Student: The target is UPF0291 protein C0604_09685, from the Terrabacteria group.

Target sequence: MKEKERLDRINQLARKQKSEGLSEEEKKEQKILREEYLKAFRKQFRQQLDSIRIVDEKDKNKGMN

Starting antibody Fv, numbered sequentially along each chain: VH: QVQLVESGGGLVQPGGSLRLSCAASGFTFSNYAMSWVRQAPGKGLEWVSAIVPGVDMTYYADSVKGRFTISRDNSKNTLYLQMNSLRAEDTAVYYCARVGFTRDEDLAFDVWGQGTLVTVSS VL: QSALTQPASVSGSPGQSITISCTGTSSDIGGYGAVSWYQQHPGKAPKLMIYGDSNRPSGVSNRFSGSKSGNTASLTISGLQAGDEADYYCSSDLGDEIRAVFGTGTKVEIK

Here is the predicted structure of the unmutated complex.
Amino acid sequence: MKEKERLDRINQLARKQKSEGLSEEEKKEQKILREEYLKAFRKQFRQQLDSIRIVDEKDKNKGMN
Amino acid sequence: QVQLVESGGGLVQPGGSLRLSCAASGFTFSNYAMSWVRQAPGKGLEWVSAIVPGVDMTYYADSVKGRFTISRDNSKNTLYLQMNSLRAEDTAVYYCARVGFTRDEDLAFDVWGQGTLVTVSS
Amino acid sequence: QSALTQPASVSGSPGQSITISCTGTSSDIGGYGAVSWYQQHPGKAPKLMIYGDSNRPSGVSNRFSGSKSGNTASLTISGLQAGDEADYYCSSDLGDEIRAVFGTGTKVEIK
């Protein structure tokens, strides 16, 4: 579960950064892991801008039920 | 329908603090990255901060780093911006924006709130 | 971060076409991110008009079209109407963060 391991390590480094700070090696690790996560997140985004809709879009100030 | 509504703006003295809220509805908030974008009176848009869902990853513009904290509460469908050590230059309308991506991983802000005014004045 | 450069204003007559330029560098428009365009009427929130350089969200008129060449993106509004009078901002994704750089803004005026 490489994605879960990445997630857990990112969270661990974030907690350490807030409490005691990171070493230079940990800062480099954090940067790499965050870049990898964001790339995967962008690629796997389930609701994308270019999805096709059949129904009309409307301004959100009306009830539609 | 998808909606974002900001609140918490107001008048504050330099060095003061405010917390902005953005209530989201009409979409699965916990699946989306979210952003704050501000606009000083008579000026253009300036990106401020972003937060990634499901992981402790946040990003800040250099102008606010160390003073502002973005956070979210998925159980309340709410995005927050804690603003500390406010300066006159922080005076702006603050917009909550939803981050959208294309299949080619390109970013855009596809949903915006109406904004909340923060005025920092001595 | 340097703002993307846009003309302060562009004007046209009803029914004409106008083009708004947005110039950046190889670090943004010319390299990493696709361009998006936002329309903002006075006192209102921005509205997404173009994303991914040239795509329109559902509900945006095909009178709006986007293009990009080198370090410059363009928004073209054809069949200019009174309701198009607004400020327009370009934006470019910076790639390795969730952040954007915005253009300086262009006021479109109908004469």

All structures and binding effects here are computed predictions, not measurements.

Does VH D56G leave the binder's affinity intact?

Tutor: No, predicted affinity drops. VH Asp56 rests against the target's Asn11 and Ala14, hydrogen-bonds to Asn11 through its backbone, and forms a salt bridge with Lys18. The mutant has no reliable pose, but glycine lacks a side chain and so presumably gives up both the packing and the charge pair.

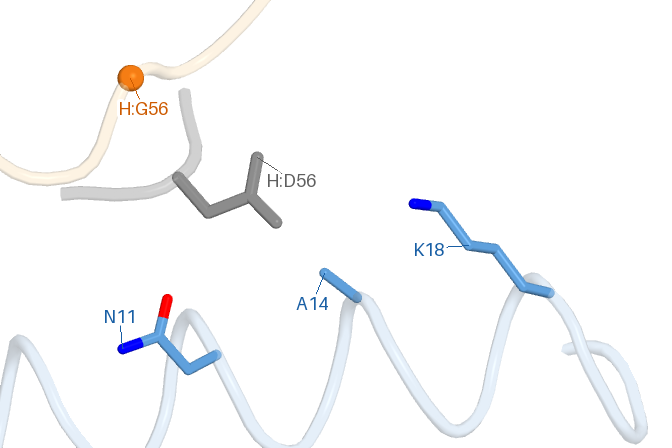
VH D56G near target Asn11, Ala14 and Lys18, with the old side chain gray, the new residue orange and target residues blue. Here and below, any dashes link polar atoms that lie close in one sampled model; a bond that most other predictions lack is treated as absent in the text.

Student: Real talk, is VH Y32R with VH Y59R bad news for binding?

Tutor: Yes, predicted binding suffers. VH Tyr32 lies against target Phe45 and Gln47 and hydrogen-bonds to the latter, while VH Tyr59 only grazes target Arg34 and Leu38. Losing an aromatic contact or adding positive charge near target arginines could hurt, though the mutant's structure is uncertain.

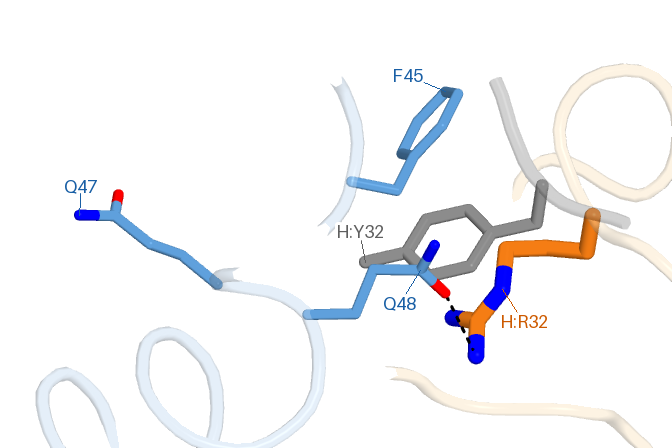
VH Y32R beside target Phe45, Gln47 and Gln48.

Student: Statement: VH G54T, VH F101W and VL D93N together would impair recognition of the target. True?

Tutor: Not true; predicted recognition stays steady. VH Phe101 sits against target Arg42 and Phe45, VH Gly54 brushes target Leu7 and Tyr37, and VL Asp93 makes no lasting contact. Tryptophan may preserve the aromatic packing, but there is no dependable pose to confirm it. The edits are not kept.

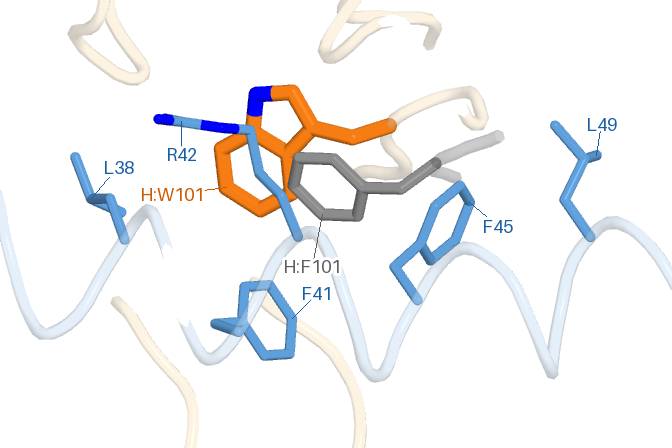
VH F101W among target Leu38, Phe41, Arg42, Phe45 and Leu49.

Student: Describe how the mutant with VH P53K and Y59K binds compared with the working design.

Tutor: It is predicted to bind more weakly. VH Pro53 leans on target Phe41, and VH Tyr59 lies near target Arg34. The mutant cannot be placed with confidence, but flexible, positive lysines plausibly suit neither a hydrophobic ring nor a neighbouring arginine.

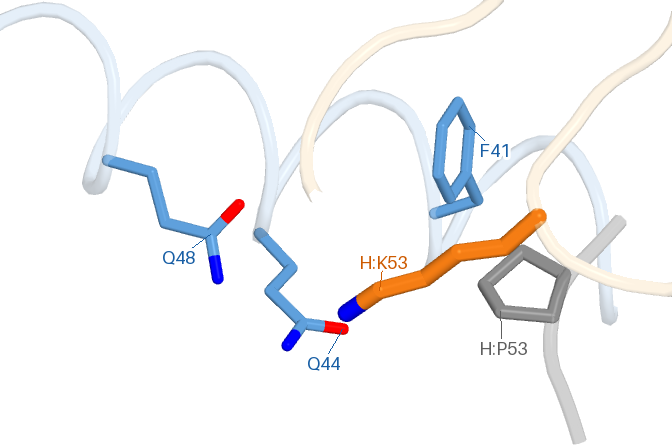
VH P53K near target Phe41, Gln44 and Gln48.

Student: I need a short answer for my report: what is the expected effect of VH V52P with VL Y51S?

Tutor: Expected to diminish binding. VH Val52 contacts target Tyr37, and the framework residue VL Tyr51 covers target Leu49 and Asp50, hydrogen-bonding to their backbone. Proline may distort CDR-H2, and serine may be too short to replace tyrosine, although the new pose is unresolved. The starting sequence remains the working design.

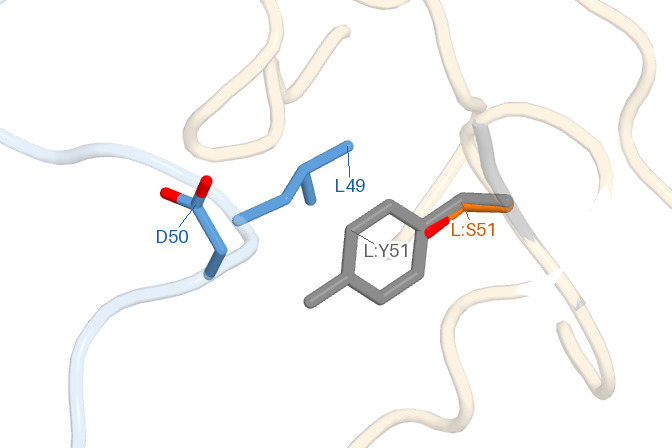
VL Y51S near target Leu49 and Asp50, with the mutant overlaid on the earlier design's pose.

Student: Compared with the working design, does VH R103E with VL G33N improve binding?

Tutor: Yes, predicted binding improves, and both edits are kept. VH Arg103, in CDR-H3, contacts target Gln48 and forms a salt bridge with target Asp50. In the mutant the pose shifts, and VH Glu103 lies against target Arg46, hydrogen-bonding to it through its own backbone. VL Asp96 also gains contact with target Glu35, while VL position 33 has no steady contact before or after. Negative charge near that arginine may help, but neither edit is tested alone.

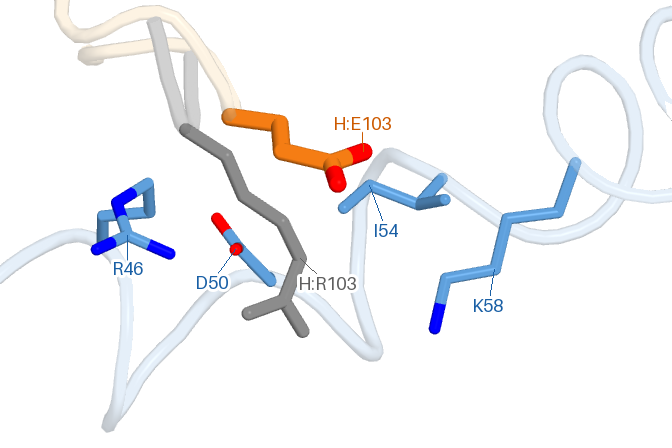
VH R103E with target Arg46, Asp50, Ile54 and Lys58, the old binder overlaid on the new pose.

Student: Does VH N31I leave affinity unchanged?

Tutor: No, predicted affinity actually increases. VH Asn31, in CDR-H1, only skims target Phe41, Phe45 and Gln48, whereas isoleucine settles against target Gln48, Leu49 and Ile52. A nonpolar side chain probably suits this largely hydrophobic stretch of helix. The pose shifts again, and VH Glu103 loses its packing against target Arg46. The edit joins the working design.

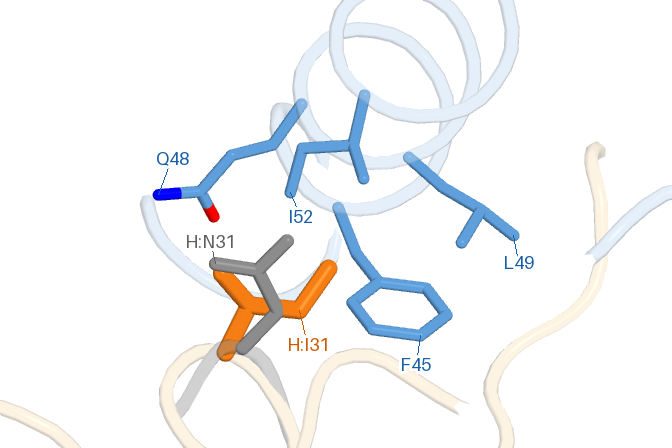
VH N31I with target Phe45, Gln48, Leu49 and Ile52, the old binder overlaid on the new pose.

Student: Real talk, are VH G100S, F101Y and T102S together bad news?

Tutor: No, good news: predicted binding rises sharply, and all three carry forward. VH Tyr101 keeps phenylalanine's contacts with target Phe41, Arg42 and Phe45, and its backbone gains a hydrogen bond to target Arg46. VH Ser100 now grazes target Phe45, and VH Ser102 brushes target Arg46 as threonine does. Nearby, VH Glu105 gains a salt bridge with target Arg42. The edits may seat CDR-H3 better as a whole, so the tyrosine hydroxyl cannot be singled out for credit.

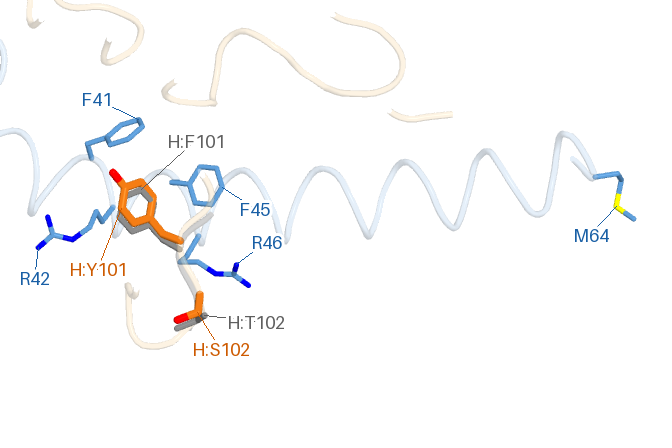
VH F101Y and T102S with target Phe41, Arg42, Phe45 and Arg46.

Student: Statement: VH D56Y with VH E105M would impair recognition. True?

Tutor: True, predicted recognition is badly impaired. VH Tyr56 still touches target Asn11 but loses the hydrogen bond, the contact with target Ala14 and the salt bridge to target Lys18. VH Met105 lies along target Arg42 and Arg46 without pairing with either charge, and VH Val55 loses contact with target Ile10. Removing both salt bridges is the likely cost.

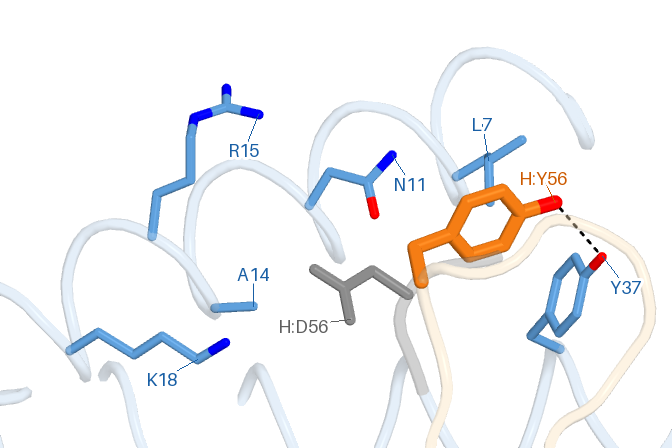
VH D56Y near target Asn11, Ala14, Arg15 and Lys18.

Student: Describe how the mutant with VH V52M and D56T compares with the working design.

Tutor: It binds far more weakly in the predictions. In the working design, VH Val52 fits against target Leu38 and Phe41, where the longer methionine might crowd. Threonine at VH 56 has no charge to offer target Lys18. Without a trustworthy mutant pose, both explanations are tentative.

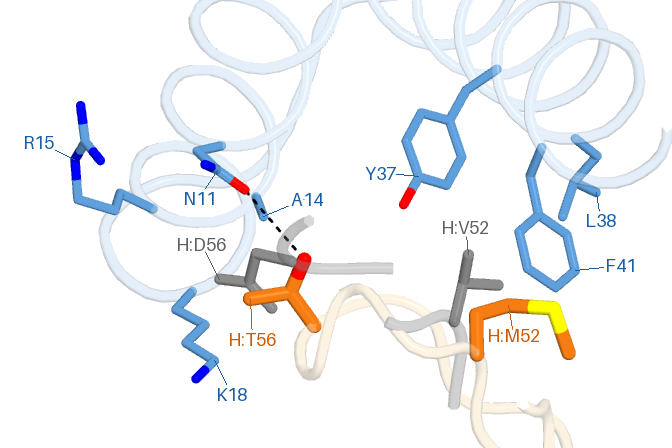
VH D56T and V52M with target Asn11, Ala14, Lys18, Leu38 and Phe41.

Student: Briefly, for my report: what is the expected effect of VH A108L?

Tutor: Expected to have essentially no effect. Neither alanine nor leucine at this CDR-H3 position holds a contact with the target, so the extra hydrophobic bulk probably goes unused. Alanine stays.

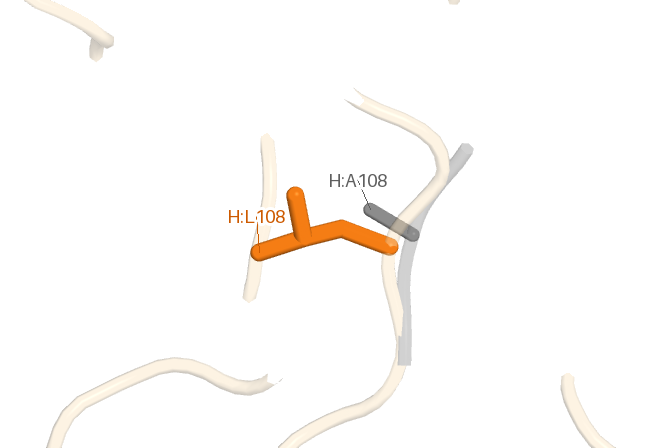
VH A108L, with no target residue close enough to draw.

Student: Against the working design, does the VL D28N mutant show improved binding?

Tutor: No, predicted binding is on a par. This CDR-L1 position makes no persistent contact as aspartate or asparagine, which may be why its charge matters little. The edit is dropped.

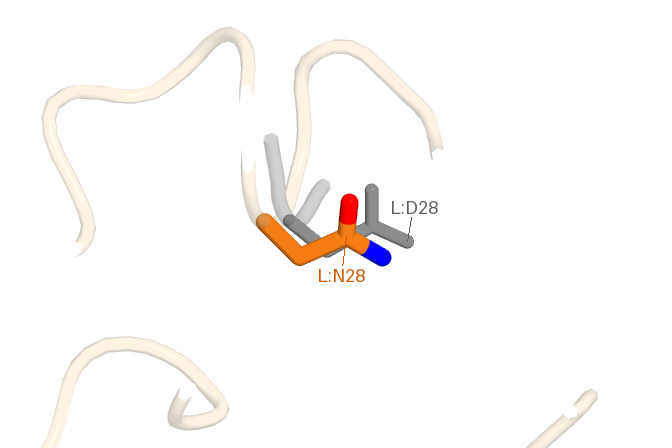
VL D28N, with no target residue near enough to show.

Student: Do VH T28Y, G54A and E105P leave affinity intact?

Tutor: No, predicted affinity drops steeply. VH Tyr28 keeps threonine's contact with target Ile52, and VH Ala54 meets target Tyr37 more fully than glycine does. VH Pro105, however, loses glutamate's packing and salt bridge with target Arg42, and the pose shifts. VL Glu97 pairs with that arginine instead, apparently without making up the loss. Proline is the main suspect, since it also constrains the backbone, but the other edits may contribute.

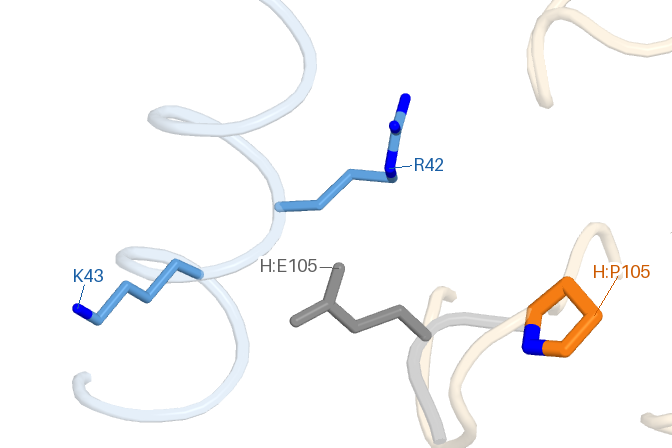
VH E105P beside target Arg42 and Lys43.

Student: Real talk, are VH S100T, VH Y101G and VL D96N bad news?

Tutor: Yes, predicted binding suffers greatly. VH Gly101 merely grazes target Phe45, giving up the ring's packing and the hydrogen bond to target Arg46, and VH Ala33 loses target Phe41. VH Thr100 makes the same light contact as serine. VL Asn96 now meets target Glu35, and the VL Gly95 backbone hydrogen-bonds to target Arg42, but the missing ring probably outweighs these gains.

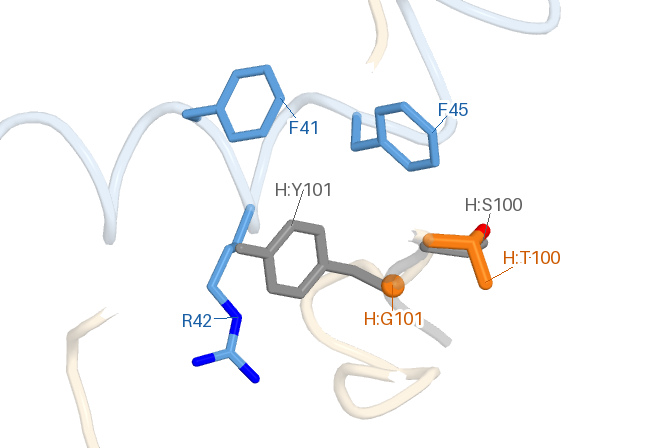
VH Y101G and S100T with target Phe41, Arg42 and Phe45.

Student: Statement: VH Y101L alone would impair recognition. True?

Tutor: True, and the predicted loss is large. Leucine still reaches target Phe41 and Arg42, but loses target Phe45 and the hydrogen bond to target Arg46. VH Ala33 again loses target Phe41, although VH Ile31 picks up target Leu49. Hydrophobicity alone seems insufficient here; the site appears to need a broad aromatic ring.

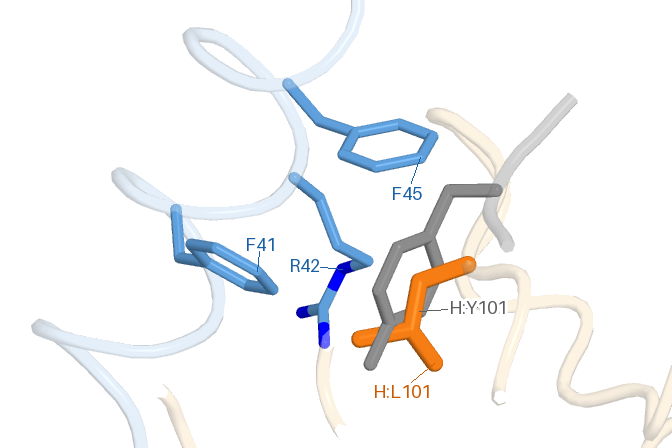
VH Y101L against target Phe41, Arg42 and Phe45.

Student: Which design comes out best overall?

Tutor: The one carrying VH N31I, G100S, F101Y, T102S and R103E, with VL G33N. It is predicted to bind far better than the start, and its interface is modelled with confidence.

Final design: VH: QVQLVESGGGLVQPGGSLRLSCAASGFTFSIYAMSWVRQAPGKGLEWVSAIVPGVDMTYYADSVKGRFTISRDNSKNTLYLQMNSLRAEDTAVYYCARVSYSEDEDLAFDVWGQGTLVTVSS VL: QSALTQPASVSGSPGQSITISCTGTSSDIGGYNAVSWYQQHPGKAPKLMIYGDSNRPSGVSNRFSGSKSGNTASLTISGLQAGDEADYYCSSDLGDEIRAVFGTGTKVEIK

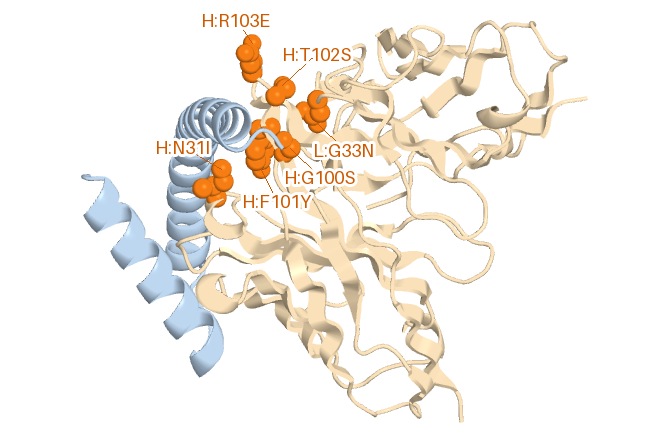
The whole final complex, with the target pale blue, the binder pale orange and side chains that differ from the start as orange spheres.

Student: What does this target want from a binder?

Tutor: The predictions favor hydrophobic cover for its helices, with acidic partners for its basic residues. At the centre, they favor an aromatic ring at VH 101, tyrosine in the best design, spanning target Phe41, Arg42 and Phe45. Isoleucine at VH 31 extends that cover toward target Gln48.

Around them, VH Tyr32 meets target Phe45, and the compact VH Ala33, Val52 and Pro53 surround target Phe41. VH Val55 and Met57 cover target Ile10 and Tyr37, and VL Ile98 meets target Leu38. The favored acids are VH Asp56, facing target Lys18, and VH Glu105, facing target Arg42, though the case for Glu105 rests on combined edits.

The predictions argue against removing either acid or trading the VH 101 ring for a small or aliphatic residue. More tentatively, they discourage adding positive charge at VH 32, 53 or 59, or proline at VH 52 or 105.